Mutating a minibinder against Csm2

Target, the CRISPR system Cms protein Csm2 from Clostridiaceae: MVYDRNTNKPYSTTNSNIGTNRKNGNMQNQNNTNTNIGNSQRNEENKINFTKEDAQKVLNLEDKDGKELFRFAEELGKKIKEDVSVSQIRKIYSEIKKLEYDDKGDYKYKLRLIKAQIGYTAGRFTKLRDLKEYLYLLIDVVLEGNKEHLKRFKDFFEAVIAYHRAYGGK

Starting minibinder, 69 residues: DDDDEDEDIFEFVLALIRRSGNPSEELAERLLELAKLFRRVNPRVYREFYRRIKRLRREIRRRRRRRSS

Backbone model:
């Protein structure tokens, strides 16, 4: 198994908005009211309802199966599949993955710095806003918790990557 | 290269389940649904992932049968 997805591109800024392949004007513009209307049922997918309580469920150590962990990971992965590349997700995760448990709590100081970095990055790349909002609340729960919450947060992040890819994210 | 990343994701998910220690049938069903999502993305990884999750579900059922008798 060859492992070379890490291309070390700390700033892949490419936004794909350019090559607009405009489907030509042969679009029907008269009232084709038949089957083209199915899109109106997707409005509820745009809501952002992740709360501190939800973050506590994700990281709840009594949830042995990780039922809430997997459910919210699917929600987030699906929500960001078009806006956030796997490269961006892994770049953020690489800093969290490096955190090692420390009896003196040094990882919590580093995690606060990572939280600030996420906010700065999302200010520059507004497509990261949904991801940042989930991560901010989850990080807050980790900061209130212990090493098991840090481990579970890492598991959540990996699950998000799995669902992001499963829903066709790049 | 996409196959390698997809295989890494798949192995992580299986490792996560093994670390839980006592996975339920509900978890196995959720993972079968995840595997089905991979069908359009990477059919080869889908087939391997699906096969291994089915084996996991069979093992879970064996454990439950021992407890219920």
């Amino acid at each position: 198994m060859v492992y070379d997805r890490n291309t070390n591109k700390p700033y892949s800024t490419t936004n794909s908005n350019i090559g607009t392949n405009r489907k030509n004007g042969n679009m029907q513009n008269q009232n084709n009211t038949n089957t083209n209307i199915g899109n109106s049922q997707r409005n509820e997918e745009n809501k952002i309802n992740f709360t501190k309580e939800d973050a506590q469920k994700v990281l709840n150590l009594e949830d042995k199966d990780g039922k809430e962990l997997f459910r919210f990971a699917e929600e987030l992965g699906k929500k960001i599949k078009e806006d956030v590349s796997v490269s961006q997700i892994r770049k953020i995760y690489s800093e969290i993955k490096k955190l090692e448990y420390d009896d003196k709590g040094d990882y919590k100081y580093k995690l606060r710095l990572i939280k600030a970095q996420i906010g700065y990055t999302a200010g520059r790349f507004t497509k990261l806003r949904d991801l940042k909002e989930y991560l901010y609340l989850l990080i807050d729960v980790v900061l209130e918790g212990n090493k098991e919450h840090l481990k579970r947060f890492k598991d959540f992040f990996e699950a998000v990557i799995a669902y992001h890819r499963a829903y066709g994210g790049k | 290269d996409d196959d390698d990343e997809d295989e890494d994701i798949f192995e992580f998910v299986l490792a996560l389940i093994r670390r839980s220690g006592n996975p339920s049938e509900e978890l196995a069903e959720r993972l079968l649904e995840l595997a089905k999502l991979f069908r359009r993305v990477n059919p080869r990884v889908y087939r391997e992932f699906y096969r291994r999750i089915k084996r996991l579900r069979r093992e879970i059922r064996r454990r439950r049968r021992r407890r219920s008798s």

The site comprised the target's K64–G66 loop and nearby helices, with nonpolar F70, I161, A162, Y163 and A166 among charged residues such as R90, D155, E158 and R165. The binder met it with helices 1 and 2 and their connecting loop. All structures were predicted, and every binding outcome was computed from them rather than measured. Each round mutated the best design so far, the parent.

Round 1 introduced E7A and L16E, and predicted affinity fell sharply. Position 7 made no lasting contact either way. In helix 1, L16 had rested against the target's F70 and D155; glutamate lost F70 and brought a negative charge beside D155, the likely cause.

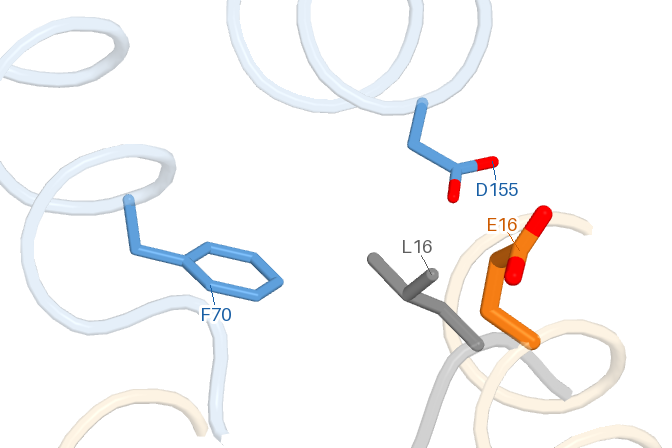
L16E beside F70 and D155, with the old side chain gray, the new one orange and target residues blue. These views use one predicted model apiece and draw its polar contacts as dashes; only those that persist from model to model count as bonds in the text.

Round 2 combined R19H, E26G, L27A and L34A, and underperformed badly in silico. The binder could not be placed reliably. The mutations stripped side chains that had paired with the target's D155 and K67 or covered F70 and Y163, so no single culprit emerged.

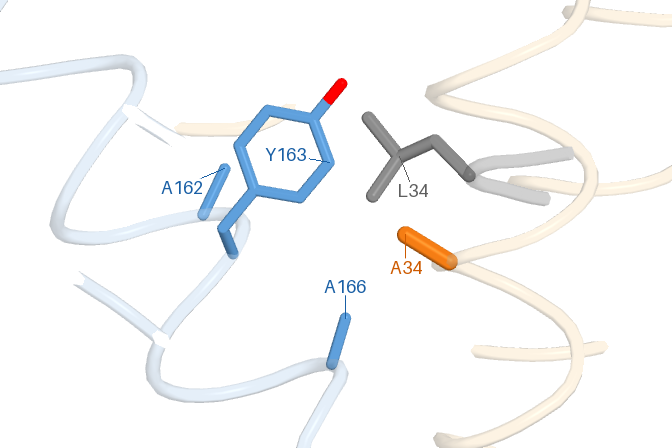
L34A with the target's A162, Y163 and A166.

With S20Q and L34D in round 3, predicted affinity dropped steeply. Position 20 only grazed the target's K64, before and after. In helix 2, D34 kept leucine's contact with Y163 and added a hydrogen bond, but sat near the target's E74. Repulsion and lost hydrophobic surface probably outweighed that bond.

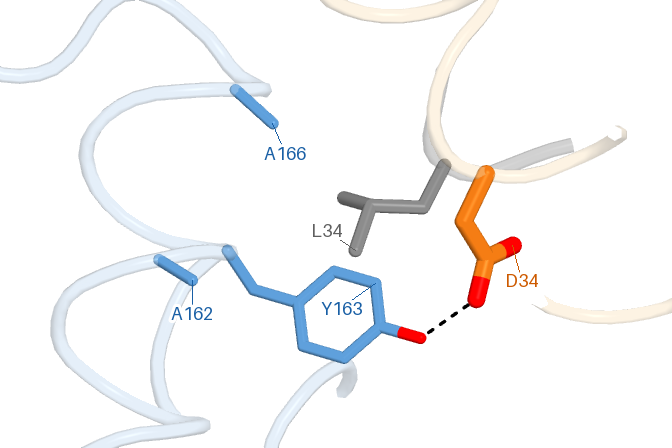
L34D with the target's A162, Y163 and A166.

Round 4, D4W and V41W, fell far below the parent in silico. No dependable pose emerged. D4 had made no steady contact, whereas V41 had leaned on the target's R165, where tryptophan may have been too bulky.

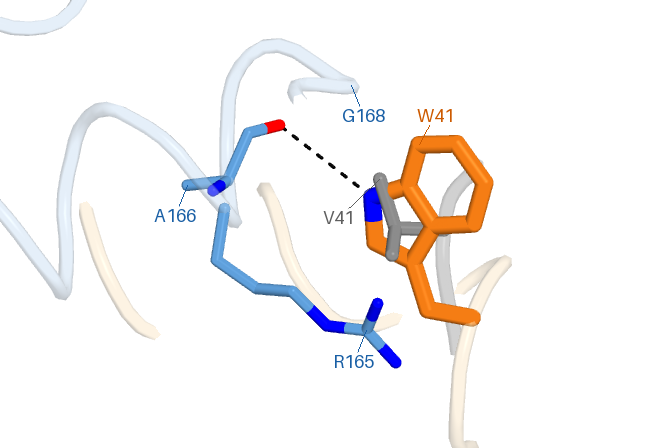
V41W with the target's R165, A166 and G168.

In round 5, D4H and I9E lowered predicted affinity. Position 4 remained unengaged. I9 had touched the target's I161, A162 and R165; glutamate kept the first two but approached E158, which presumably repelled it.

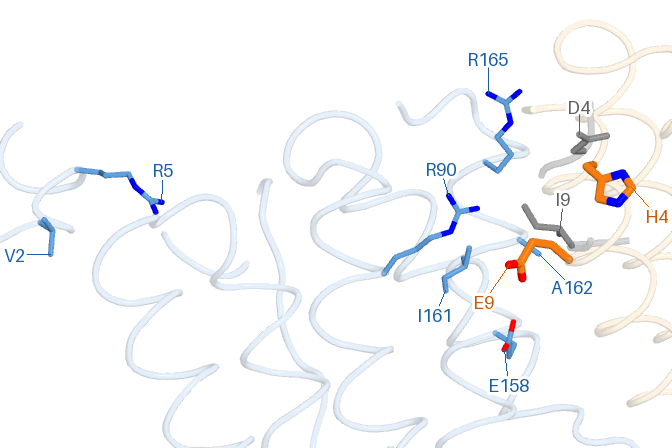
I9E and D4H, with target residues including R90, E158, I161, A162 and R165.

Round 6 brought E7V, I17V, R18Q and L27V, and predicted affinity rose. Positions 7 and 18 stayed out of contact. V17 reached the target's F70, as isoleucine had not, and V27 added K67 to leucine's contacts with D65 and F70. The binder's V13 also met F70, while E26 lost its salt bridge to K67. Closer packing around F70 plausibly helped, though no mutation was isolated. This design became the parent.

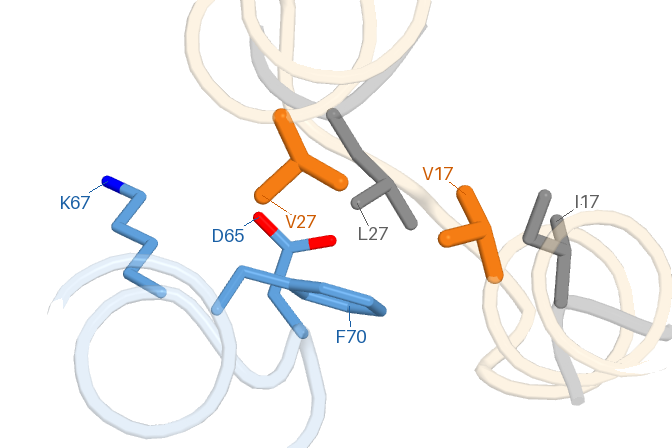
L27V and I17V with the target's D65, K67 and F70.

Round 7 tried L16K, R30D, L34V and F38M, and underperformed by a wide margin in silico. The pose was uncertain. R30 had lain across the target's F70 and R71 and paired with E74, which aspartate would be expected to repel. The other mutations altered hydrophobic contacts with F70 and the A162–A166 stretch.

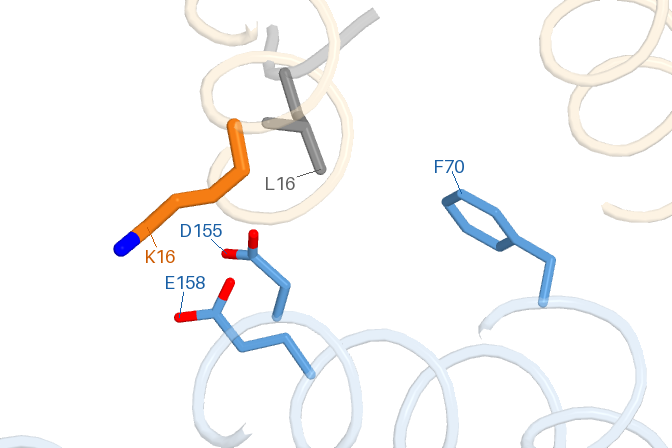
L16K with the target's F70, D155 and E158.

Predicted affinity also fell heavily with D6E, R30H, L37Y and F38Y in round 8. No reliable placement was found. Histidine lacks the reach and dependable charge that arginine had offered the target's E74, and the tyrosines added hydroxyls where L37 and F38 had covered A166. Either could have mattered, as could lengthening D6, a partner of R165.

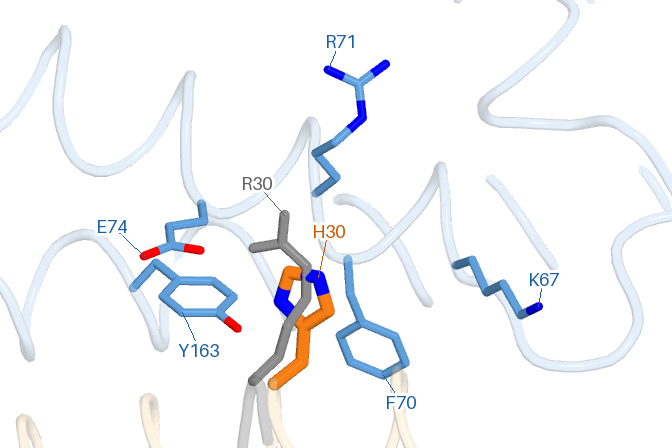
R30H with the target's K67, F70, R71, E74 and Y163.

Round 9, with D1G, E5D, N22G and V27S, underperformed the parent in silico. The shorter D5 lost the salt bridge to the target's R90. S27 merely brushed D65, giving up K67 and F70, and the binder's S24 lost a backbone hydrogen bond to D65. These losses seemed likelier causes than the glycines, which replaced residues with little or no contact.

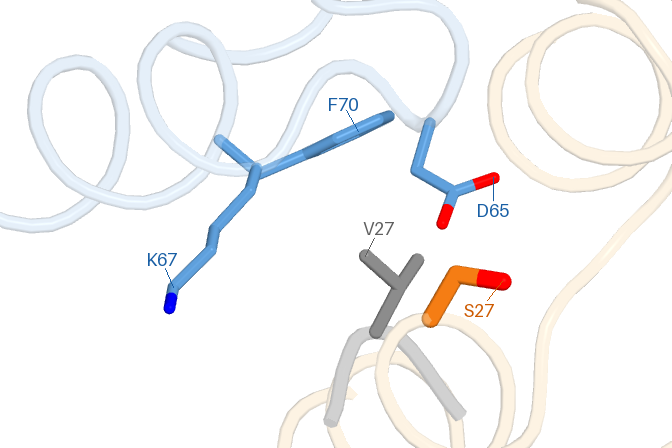
V27S with the target's D65, K67 and F70.

Round 10 made L16H, S24R, R30E and V41T, and predicted affinity plunged. The complex had no trustworthy pose. In the parent, loop residue S24 hydrogen-bonded to the target's D65, R30 paired with E74, and L16 and V41 touched F70 and R165. Charge reversal at 30 was one of several plausible causes.

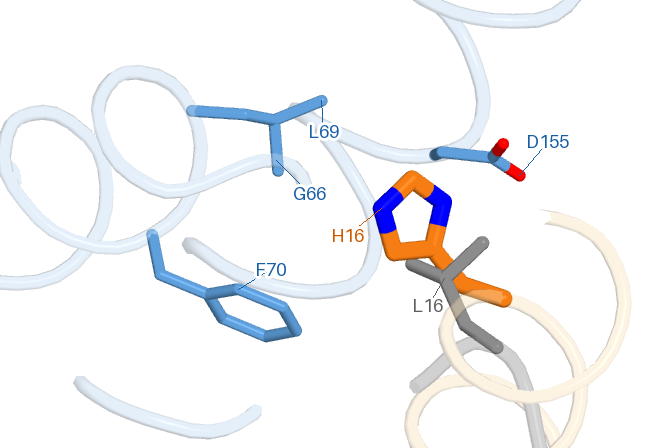
L16H with the target's G66, L69, F70 and D155.

The I9A and V17L pair of round 11 underperformed markedly in silico. I9 had spanned the target's E158, I161 and A162, but alanine scarcely reached A162. L17 lost valine's contact with F70. Both changes apparently thinned helix 1's packing, and a restored salt bridge from E26 to the target's K67 did not compensate.

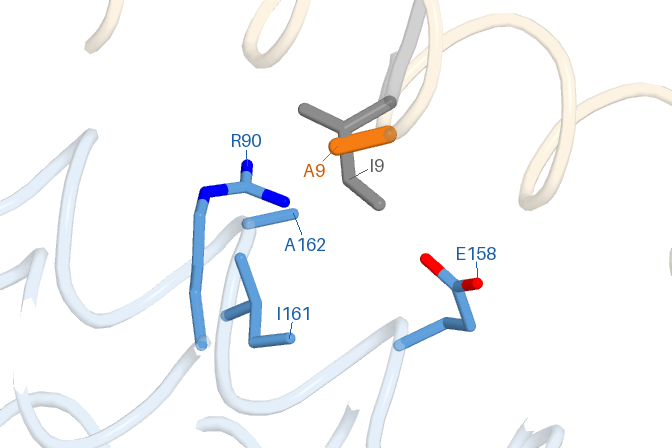
I9A with the target's R90, E158, I161 and A162.

In round 12, D2N, F12S, S20H and L37F sent predicted affinity far down. Serine kept little of F12's contact with the target's E158, and F37 held A166 but lost Y167. The binder's R30 also left F70. H20 gained a hydrogen bond to K64's backbone and N2 grazed R90, but the lost packing probably counted for more.

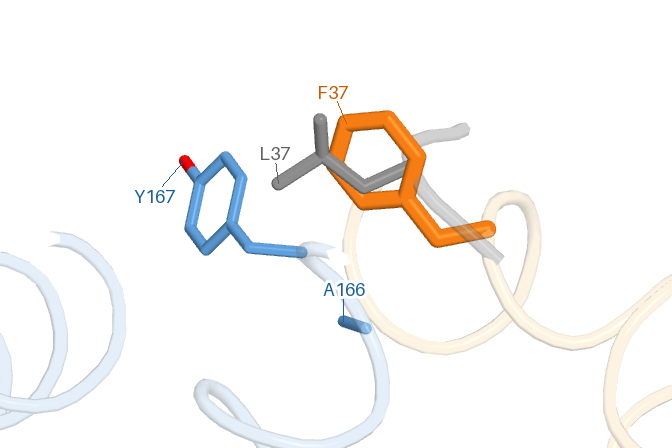
L37F with the target's A166 and Y167.

Round 13 paired E5V with F38E, for a large fall in predicted affinity. The binding mode was left unresolved. Valine could not keep E5's salt bridge to the target's R90, and glutamate seemed a poor substitute for the ring that had covered R165 and A166.

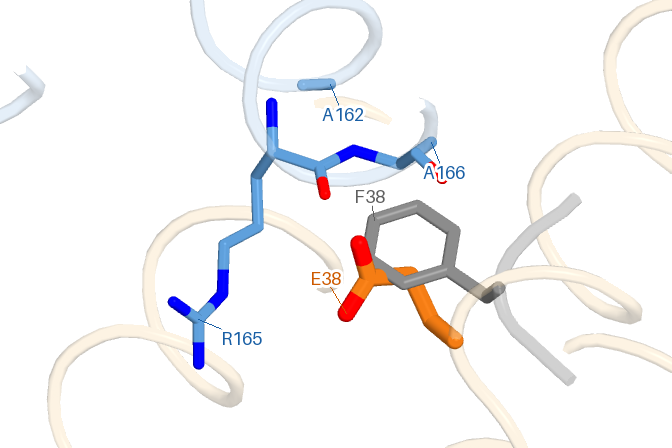
F38E with the target's A162, R165 and A166.

Round 14, D2E and V13L, outperformed the parent in silico. The longer E2 formed a salt bridge to the target's R165, where D2 had been idle. L13 kept F70 and extended to E158 and A159. The binder's D3 and D6 gained salt bridges to R165 and R90, respectively. Better charge pairing and fuller packing may both have contributed, and both mutations were carried forward.

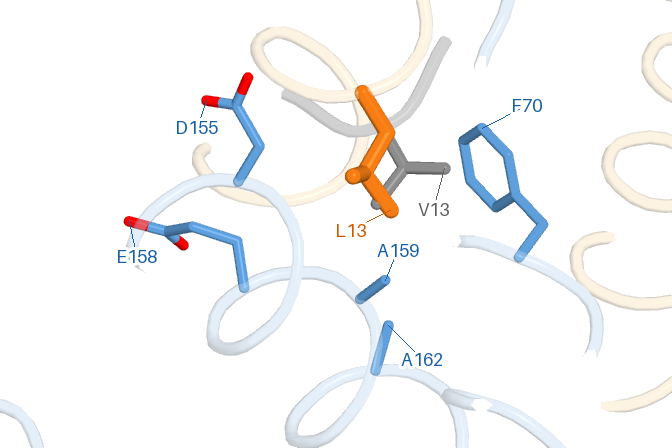
V13L with the target's F70, D155, E158, A159 and A162.

For L16Q and L31I in round 15, predicted affinity dropped substantially. I31 preserved contact with the target's F70, while Q16 lost it and touched only D155. This echoed L16E without the charge, suggesting that position 16 needed a hydrophobic side chain.

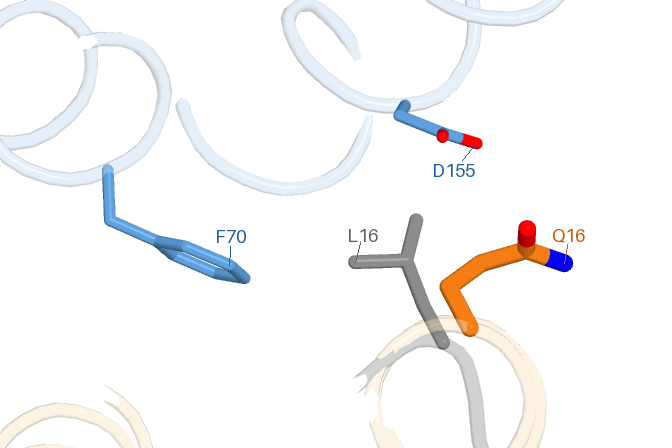
L16Q with the target's F70 and D155.

Round 16 introduced F12R and S68A, and predicted affinity went up. F12 had lain against the target's acidic D155 and E158; arginine formed a salt bridge to E158, despite approaching the positive K97. The binder's E2 also settled against R90, and E26 regained its pairing with K67. Position 68, in helix 3, stayed clear of the target, so R12 was the likelier contributor. This became the new parent.

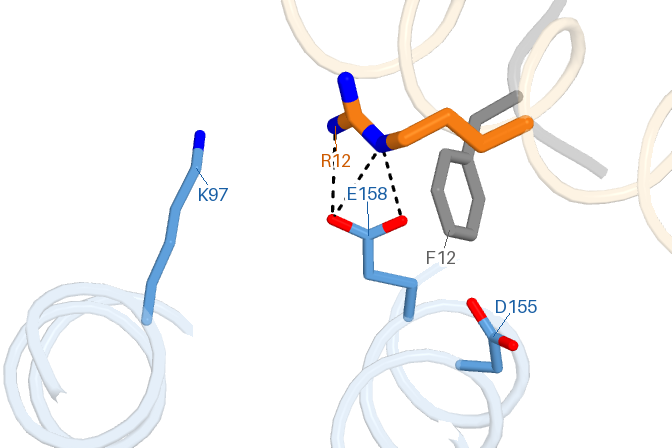
F12R with the target's K97, D155 and E158.

Round 17 applied R12F and V27S, and underperformed severely in silico. Phenylalanine returned to the target's D155 and E158 without the salt bridge. S27 hydrogen-bonded to D65 but, as in round 9, lost K67 and F70. Both losses probably contributed.

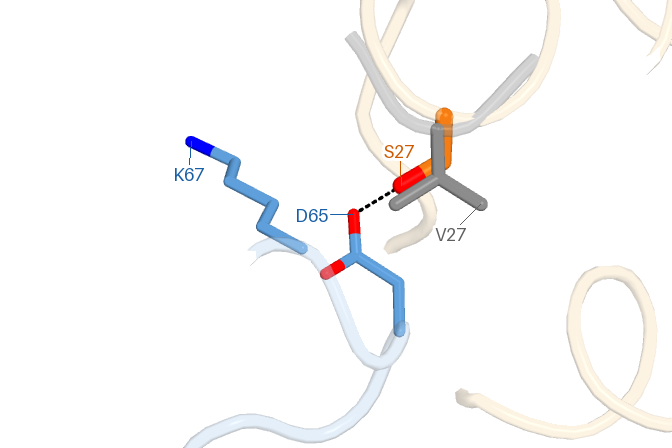
V27S with the target's D65 and K67, the old binder overlaid on the new pose.

The round 16 design was the best overall, with a confidently modelled interface and predicted affinity far above the start. It carried D2E, E7V, F12R, V13L, I17V, R18Q, L27V and S68A.

Final sequence: DEDDEDVDIFERLLALVQRSGNPSEEVAERLLELAKLFRRVNPRVYREFYRRIKRLRREIRRRRRRRAS

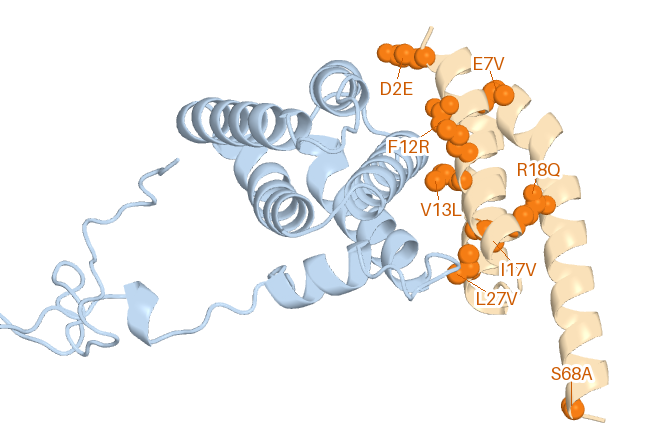
The final complex, target pale blue and binder pale orange, with side chains that differ from the start as orange spheres.

Mutations always came in groups, so single-position preferences remain inferences. The predictions favor a hydrophobic cluster around the target's F70, built from the binder's L13, V17, V27 and L31, with leucine retained at 16. They also favor nonpolar I9, L34, L37, F38 and V41 along the target's I161–Y167 stretch.

Around that core, the predictions favor complementary charges: acidic binder residues at 2, 3, 5 and 6 for the target's R90 and R165, arginines at 12 and 30 for E158 and E74, and glutamate at 26 for K67, with S24 hydrogen-bonding to D65. They disfavor acids at 9, 16, 30 or 34 near the target's own acids, polar replacements at 16 or 27, alanine at 9, and larger aromatics at 37 or 41. New hydrogen bonds did not rescue designs that gave up hydrophobic packing.